Interviewer: Our target is the NADPH-dependent FMN reductase from Tessaracoccus, possibly one domain of it. What are the two starting sequences?

Designer: The target is first, then the nanobody, each numbered straight along its chain.

Target: MALKLIVTSTRDSRVGDAIAQRIAPAIAEGAGREVEVLDLVDVNLPLSLEPQMPSLGNYQHATTKAWAETVASADGFVFLTPEYNGFFTAAAKNAVDTVYAEWGGKPAAIVGYGFAGANRAVPMLAQLLTNVNLEVAESSVQMPFGEALGEEGLDIDALVAPHIDALRALGAQLA

Starting nanobody: QVQLQESGGGLVQAGGSLRLSCAASGNAEAIDALGWYRQAPGKEREFVAAIDWAGYAYYADSVKGRFTISRDNAKNTVYLQMNSLKPEDTAVYYCASEYRGYWGQGTQVTVSS

Here is the predicted structure of the unmutated complex.
Amino acid sequence: MALKLIVTSTRDSRVGDAIAQRIAPAIAEGAGREVEVLDLVDVNLPLSLEPQMPSLGNYQHATTKAWAETVASADGFVFLTPEYNGFFTAAAKNAVDTVYAEWGGKPAAIVGYGFAGANRAVPMLAQLLTNVNLEVAESSVQMPFGEALGEEGLDIDALVAPHIDALRALGAQLA
Amino acid sequence: QVQLQESGGGLVQAGGSLRLSCAASGNAEAIDALGWYRQAPGKEREFVAAIDWAGYAYYADSVKGRFTISRDNAKNTVYLQMNSLKPEDTAVYYCASEYRGYWGQGTQVTVSS
């Protein structure tokens, strides 16, 4: 009965974990249900060692099986992504690639952030999610840094504040 | 620590061009993406352009088509080529790092009519 908000940034200097804490309440309010933050740093998925394609569902490794159970337990997903090299993160690609059937038929949405709000990464991630039969929300929330980037670094509250209504609406689409 | 040093500002007539540089020194491995911001007197600082390590560039709508950002990773330097300058482009231009709050001291660009 819970939505998973997946933090896809994993580098040392990331801000995605702090952003997730600020956006989760708005998404939960809009969805009318709990949002669990799922940080890929903590999940710590290896690159897949599976001998067969995930679409065959014949997972052999404990890490794959644990991830499959985690994905299967969710009613829907929000992917939170920066833009690395014009794309979504390697961690997001690996997480999606590691299992297959467990994604299918569930709603998903994307929140992007960065200098341009991840405007190249978001549509490419939407295509990946569609390819594994997630039902991707037509609108995403994209949070450009703008004036939230100040002399003390990125002000997370300032980054998120203009998007609260959109985040609630995004949560409602996943209800 | 990382230090960012802007250069290349100056006075130019409308329609002219300038090229700004942002040179990074110190722990250069701390520099992933760099952005340019500008601030006119009495106004809030605004985003101008940014470039990531791989060379993908992002532009504010107000400068798109006139400004080009580029980088030379061997020199740890980012450039802002500003063409077709307008009086509205008059500002102090600042270079900034992604997330970490490293900022240069700024370089003045003045565009006269």
């Amino acid at each position: 009965m819970a939505l998973k908000l997946i933090v896809t940034s994993t580098r040392d200097s990331r801000v995605g974990d702090a952003i997730a804490q600020r956006i989760a309440p708005a998404i939960a309010e809009g969805a009318g249900r709990e949002v669990e933050v799922l940080d890929l740093v903590d999940v710590n998925l290896p690159l897949s060692l599976e001998p067969q394609m995930p679409s065959l569902g014949n997972y052999q490794h404990a890490t794959t099986k644990a991830w499959a159970e985690t994905v299967a337990s969710a009613d829907g997903f929000v992917f939170l992504t920066p833009e690395y090299n014009g794309f979504f993160t390697a961690a997001a690609k690996n997480a999606v690639d590691t299992v297959y059937a467990e994604w299918g038929g569930k709603p998903a949405a994307i929140v992007g952030y960065g200098f341009a709000g991840a405007n190249r990464a978001v549509p490419m991630l939407a295509q990946l999610l569609t390819n594994v039969n997630l039902e991707v929300a037509e609108s995403s929330v994209q949070m450009p840094f703008g004036e939230a980037l100040g002399e003390e670094g990125l002000d997370i509250d300032a980054l998120v504040a203009p998007h609260i209504d959109a985040l609630r609406a995004l949560g409602a689409q996943l209800a | 620590q990382v230090q960012l040093q802007e250069s290349g500002g100056g006075l130019v007539q409308a329609g002219g061009s300038l090229r700004l540089s942002c040179a990074a020194s110190g722990n250069a491995e701390a520099i992933d993406a760099l952005g340019w911001y500008r601030q006119a007197p009495g106004k809030e600082r605004e985003f101008v352009a940014a470039i990531d390590w791989a060379g993908y560039a992002y532009y504010a709508d107000s400068v798109k088509g006139r400004f080009t950002i580029s980088r030379d990773n061997a020199k740890n330097t980012v450039y802002l080529q500003m063409n077709s300058l307008k009086p509205e482009d008059t500002a102090v231009y600042y270079c900034a790092s992604e997330y970490r709050g490293y900022w240069g001291q700024g370089t003045q660009v003045t565009v006269s009519s």

Every structure here, and every verdict on binding, is computed; none of it is measured in a laboratory.

Interviewer: The first step makes two mutations in the nanobody, A33Q in CDR1 and Y56F in CDR2. Is the pair deleterious to predicted binding?

Designer: Yes, strongly deleterious by prediction, so the starting design remains the current lead. There, A33 sits against the target's F115 and Y56 lies on the target's R120. With both mutations, the model no longer places the binder with confidence. My inference is that glutamine is too bulky and polar beside F115, though the pair doesn't separate its effect from that of Y56F.

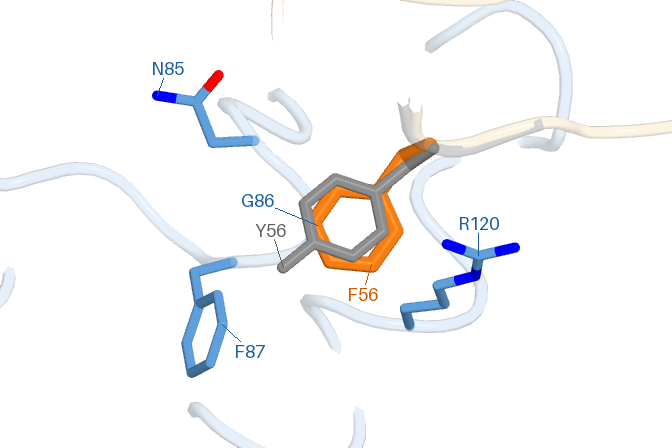
Y56F, with the old side chain in gray, the new one in orange and target residues, including R120 and N85, in blue; the variant is laid onto the earlier design's pose. In every panel, a dashed line is a polar contact in that particular model; the text goes by what most predictions agree on, which may be fewer bonds.

Interviewer: Next come Y56H and Y58R, both in CDR2. Do they leave the binder binding better or worse than the current lead?

Designer: Much worse, according to the model, and the lead stays. Y58 hydrogen-bonds to the target's E83 and rests on its A116, while Y56 covers R120. The variant has no dependable pose, so its new contacts can't be read. A likely factor is that R58 brings positive charge close to the target's R120.

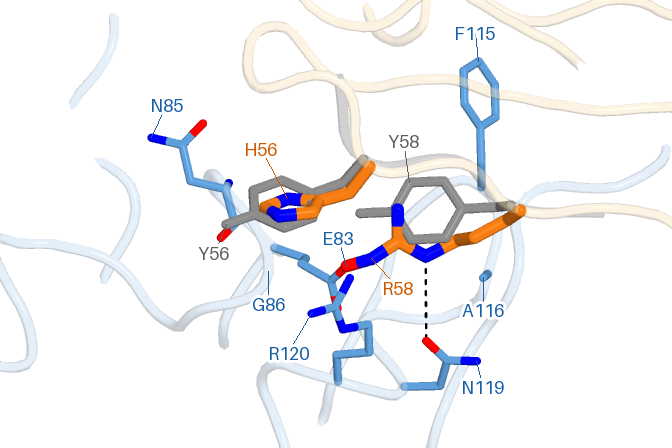
Y58R and Y56H, drawn with E83, A116 and R120 of the target.

Interviewer: The third step pairs L34M in CDR1 with A50E in CDR2. Does that impair binding?

Designer: Yes, predicted binding is badly impaired, and the lead is unchanged. A50 is a small side chain against F115, and L34 only grazes the same phenylalanine. Again the pose is lost. I'd infer that a charged glutamate suits the greasy surroundings of F115 poorly, but L34M comes along with it.

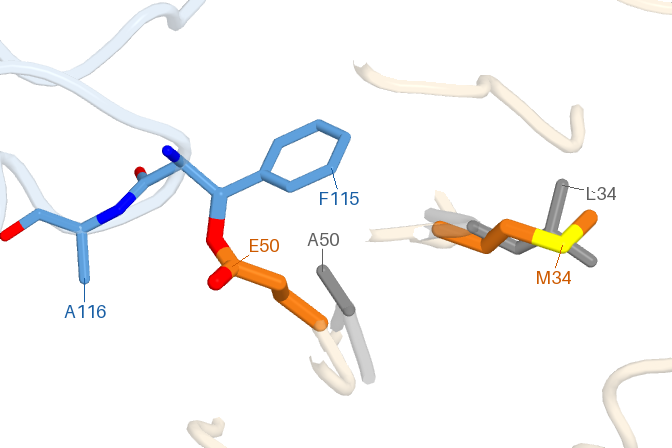
A50E and L34M, drawn with F115 and A116 of the target.

Interviewer: Now four mutations at once: L34V, Y56H, Y58V and Y99M, the last in CDR3. Is the set deleterious?

Designer: Yes, it is predicted to be deleterious, and the lead holds. V34 still brushes F115 and H56 still covers R120. V58 keeps A116 but loses the hydrogen bond to E83. Y99, which lies against the target's V15 and F145, becomes a methionine with only a slight touch on S13. The lost tyrosine contacts probably matter, though the set can't say which matters most.

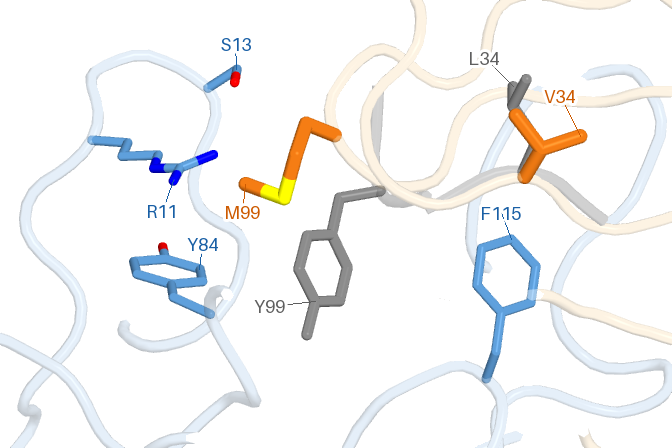
Y99M and L34V, drawn with R11, S13, Y84 and F115 of the target; the old binder is laid onto the new pose.

Interviewer: Y58K comes next, with A96P in CDR3. Better or worse than the current lead?

Designer: Worse, the model predicts, so neither mutation is kept. On paper the contacts look good: K58 forms a salt bridge with E83 and still touches A116, and P96 meets L149 more firmly than A96 does. One plausible cost is the loss of tyrosine's aromatic ring, but the contacts alone don't explain the result.

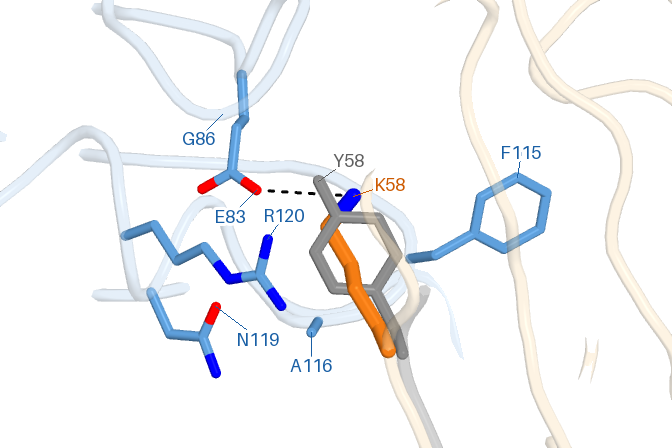
Y58K, drawn with E83, A116 and R120 of the target.

Interviewer: What about G35F in CDR1 together with E98W in CDR3? Do they impair binding?

Designer: Yes, binding is predicted to be impaired, and the lead stays put. G35 lightly touches F115, and E98 lies along F115 and F145. With two large aromatics in their place, the model finds no pose it trusts. Crowding is the simplest inference, since both new side chains are much bigger than the old ones.

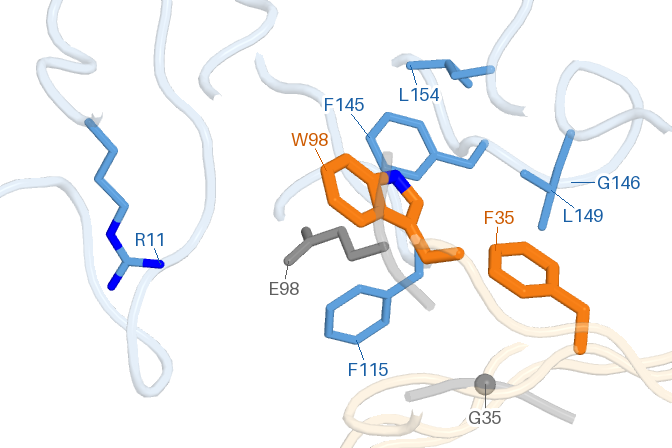
E98W and G35F, drawn with F115, F145 and L149 of the target.

Interviewer: Then L34E and A50L, in CDR1 and CDR2. Is this pair deleterious?

Designer: Yes, by a wide margin in the predictions, and the lead survives. Both positions face F115, and the confident placement disappears. E34 puts a charge near that phenylalanine, while L50 is greasy but larger than alanine. Either could plausibly be at fault, and nothing here isolates one.

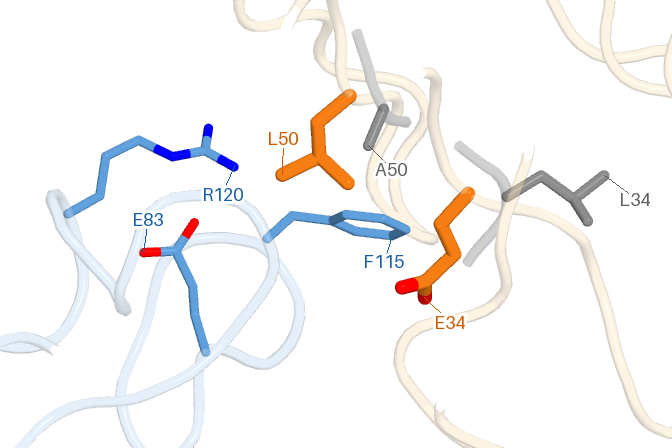
A50L and L34E, drawn with E83, F115 and R120 of the target.

Interviewer: A33T is now combined with Y99I. Does the binder bind better or worse than the current lead?

Designer: Much worse, as modelled, so both mutations are dropped. A33 loses its place against F115, Y99 its place against V15 and F145, and no reliable pose replaces them. Isoleucine is hydrophobic but has no aromatic ring, which may be part of the problem.

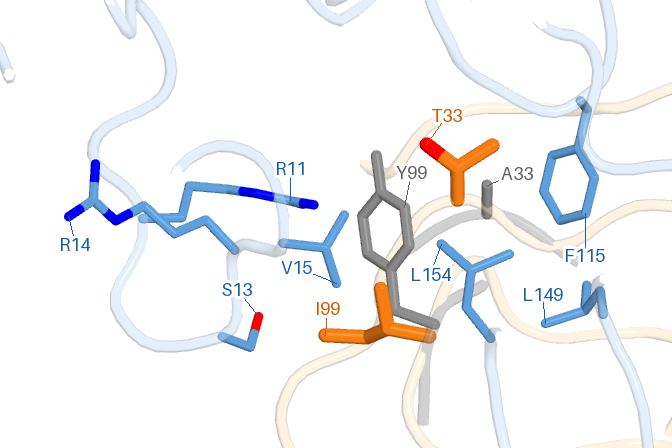
Y99I and A33T, drawn with V15, S13 and F115 of the target.

Interviewer: The next step makes E29F and A30S in CDR1, Y56L in CDR2 and R100G in CDR3. Does that impair binding?

Designer: No, predicted binding improves, and all four mutations carry forward in a new lead. Positions 29 and 30 have no steady contact with the target before or after. L56 still covers R120. R100 gives up its hydrogen bond to S13, and G100 makes no steady contact, so that bond seems dispensable in this combination. The listed contacts don't account for the gain, and no single mutation earns the credit.

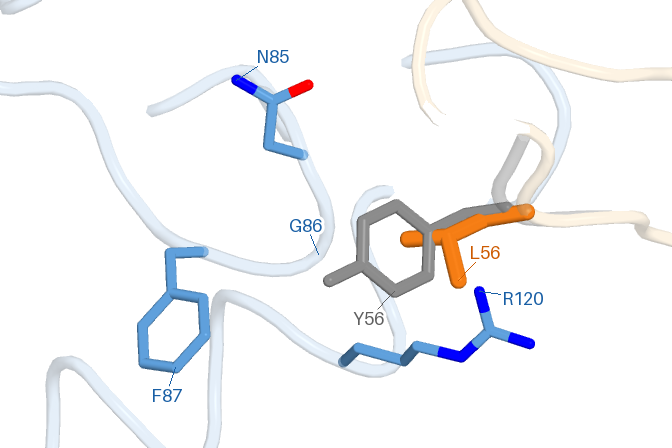
Y56L, drawn with N85, G86 and R120 of the target.

Interviewer: From that lead, we try D32E, A33L and L34T in CDR1, plus L56S in CDR2. Deleterious?

Designer: Yes, the prediction is strongly deleterious, and the lead stays as it is. E32 gains a salt bridge with the target's R11, and L33 still meets F115. Against that, T34 loses its light touch, S56 only skims R120, and E98 loses its contacts with F115 and F145. The small, polar serine probably covers R120 poorly, but the losses at E98 may count as well.

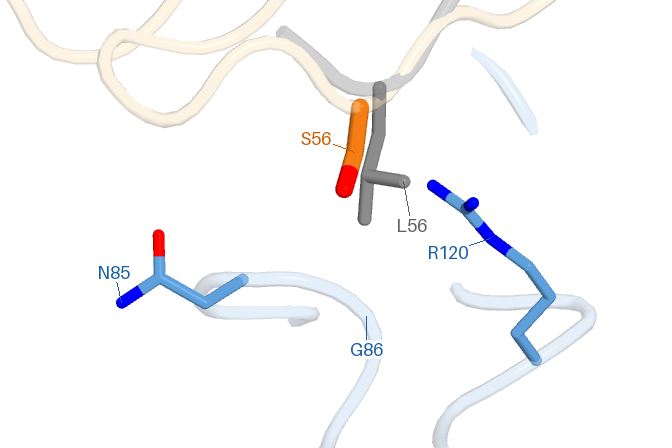
L56S, drawn with N85, G86 and R120 of the target.

Interviewer: Next are D32G, A33L, Y58D and A96S. Better or worse than the current lead?

Designer: Worse, by prediction, and none is kept. G32 loses touch with R11, L33 stays on F115, and S96 makes only light contact. In the lead, Y58 hydrogen-bonds to both E83 and R120. D58 forms a salt bridge with R120 and a hydrogen bond to N119, but it also sits near E83. Repulsion between those two acids is a reasonable partial explanation.

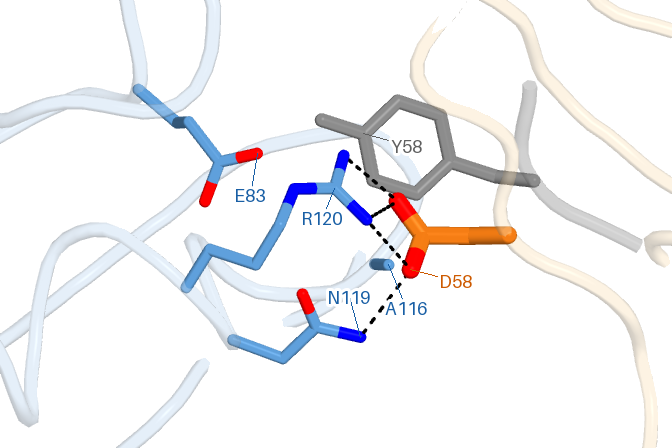
Y58D, drawn with E83, A116, N119 and R120 of the target.

Interviewer: Now S30I, W53R, L56Y and E98D. Do they impair binding?

Designer: Yes, the model expects impaired binding, so the lead remains. I30 has no steady contact, R53 just grazes N85, and Y56 still covers R120. In the lead, E98 hydrogen-bonds to the backbone of F115 and touches F115 and F145; D98 keeps only the contact with F115. Aspartate's shorter side chain likely explains that lost reach, though not necessarily the whole result.

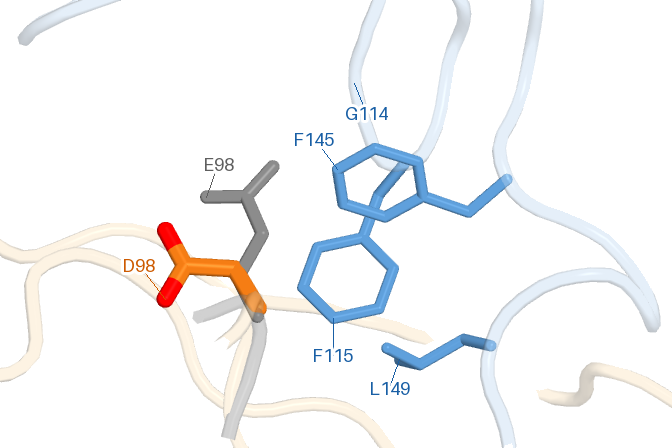
E98D, drawn with G114, F115 and F145 of the target.

Interviewer: And D32Y, G35L, E98F and G101H together: deleterious?

Designer: Yes, severely so in the predictions, and the lead is untouched. D32 lies near R11, G35 near F115, and G101 near E151 and G153, while E98 holds the backbone of F115. No confident pose survives the four changes. Removing two acidic side chains and adding bulk at two glycines could each contribute.

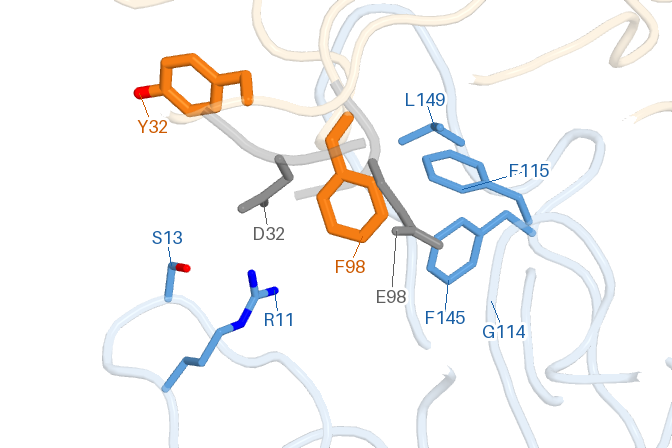
E98F and D32Y, drawn with R11, F115 and F145 of the target.

Interviewer: The following step is L34Y, A54G, Y58F and Y99P. Better or worse?

Designer: Much worse, on the model's reckoning, with nothing carried forward. Y58 bonds to E83 and R120 in the lead, Y99 lies against V15, Y113 and F145, and L34 and A54 make only slight contacts. The placement is lost again. Proline at 99 removes a large aromatic surface, a likely contributor among four changes.

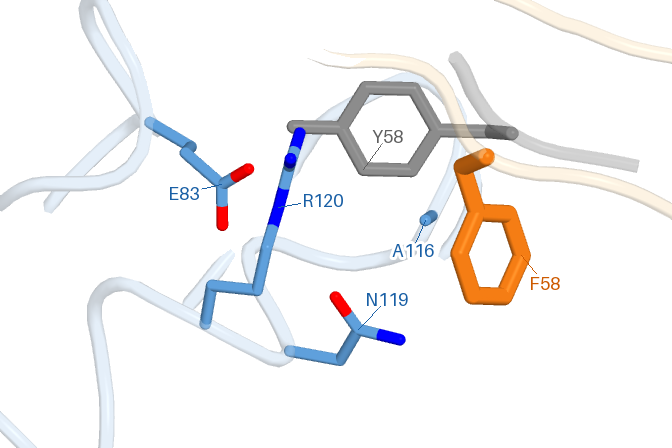
Y58F, drawn with E83, A116 and R120 of the target.

Interviewer: Y58F returns, this time with A96N, S97F and G101S, all three in CDR3. Is binding impaired?

Designer: Yes, heavily, according to the prediction, and the lead stands. F58 still rests on A116 and R120 but has no hydroxyl, so the hydrogen bonds to E83 and R120 disappear. The three CDR3 mutations leave their light contacts much as they are. Losing those bonds is the clearest candidate, not a proven cause.

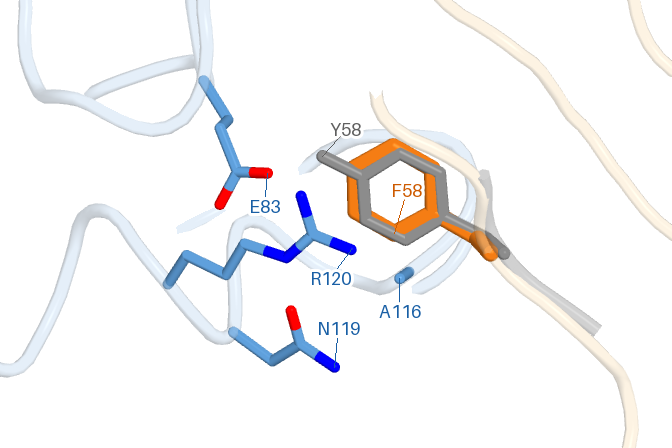
Y58F in the second combination, drawn with E83, A116, N119 and R120 of the target.

Interviewer: Next, L56W and A57Q, neighbors in CDR2. Is the pair deleterious?

Designer: No, it is predicted to be advantageous, and both mutations enter the new lead. W56 keeps the cover over R120, and its broad aromatic face may suit that side chain. A57's backbone hydrogen bond to R120 goes, as does Y58's bond to E83. Meanwhile the framework gains: R45 hydrogen-bonds to the backbone of L149, and F47 meets G146 and bonds to E147 through its own backbone.

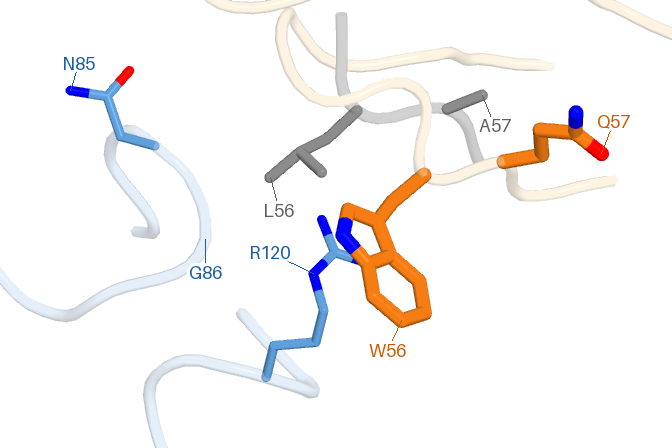
L56W and A57Q, drawn with N85, G86 and R120 of the target.

Interviewer: Then W53R, with Q57A restoring the original alanine. Does this leave binding better or worse?

Designer: Better, the model predicts, and both mutations are adopted. It's a puzzling result: W53 hydrogen-bonds to N85 and lies against it, whereas R53 has no steady contact. Position 57 has none before or after. The contacts don't explain the gain.

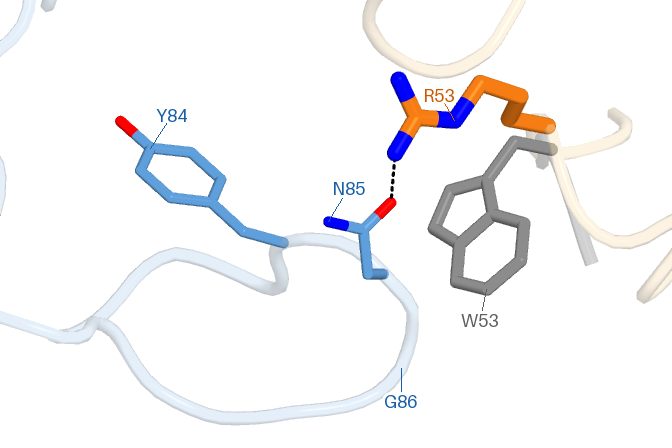
W53R, drawn with Y84, N85 and G86 of the target.

Interviewer: So which design finishes as the overall best?

Designer: This last one, predicted to bind far better than the start. It differs by E29F, A30S, W53R, Y56W and R100G.

Final nanobody: QVQLQESGGGLVQAGGSLRLSCAASGNAFSIDALGWYRQAPGKEREFVAAIDRAGWAYYADSVKGRFTISRDNAKNTVYLQMNSLKPEDTAVYYCASEYGGYWGQGTQVTVSS

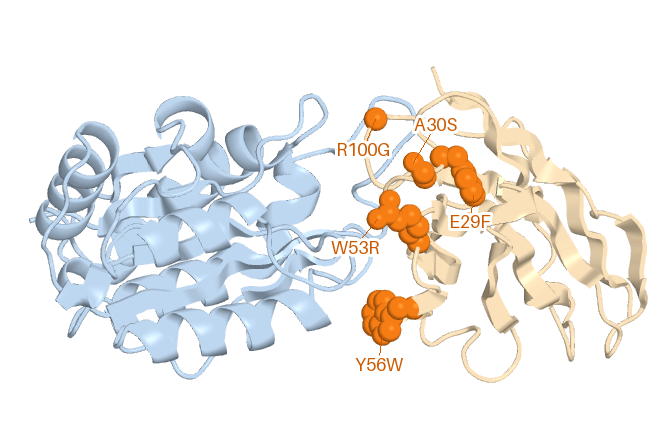
The whole final complex, with the target in pale blue, the binder in pale orange and the side chains that differ from the start as orange spheres.

Interviewer: What, then, does this target want from a binder?

Designer: The predictions favor a snug, mostly hydrophobic fit around the target's F115. Binder positions 33 and 50 carry small alanines there. Q, T and L at 33, and E and L at 50, all appear in losing combinations. L34 and G35 also do best unchanged, so avoid added bulk or charge in this patch, with the caution that these mutations are never tested alone.

At 56, the predictions favor a broad side chain over R120. Tryptophan is in the best design and leucine also works, while serine and histidine appear only in losing sets. At 58, keep tyrosine: R, V, K, D and F all lose in company. Its hydrogen bond to E83 isn't essential, since the final design lacks it.

In CDR3, E98 fits by reaching the backbone of F115 while lying against F115 and F145; D, W and F fare worse there. Y99 offers an aromatic surface to V15, Y113 and F145, which M, I and P don't replace. D32 pairs with R11, but a salt bridge alone doesn't rescue a design, as D32E shows.

Finally, keep the framework contacts: Y37 and F47 around F115 and G146, R45 on the backbone of E147 and L149, and W103 along L149 to E151. The gains at 29, 30, 53 and 100 come in groups without a clear contact to explain them, so treat those as leads to test, not rules.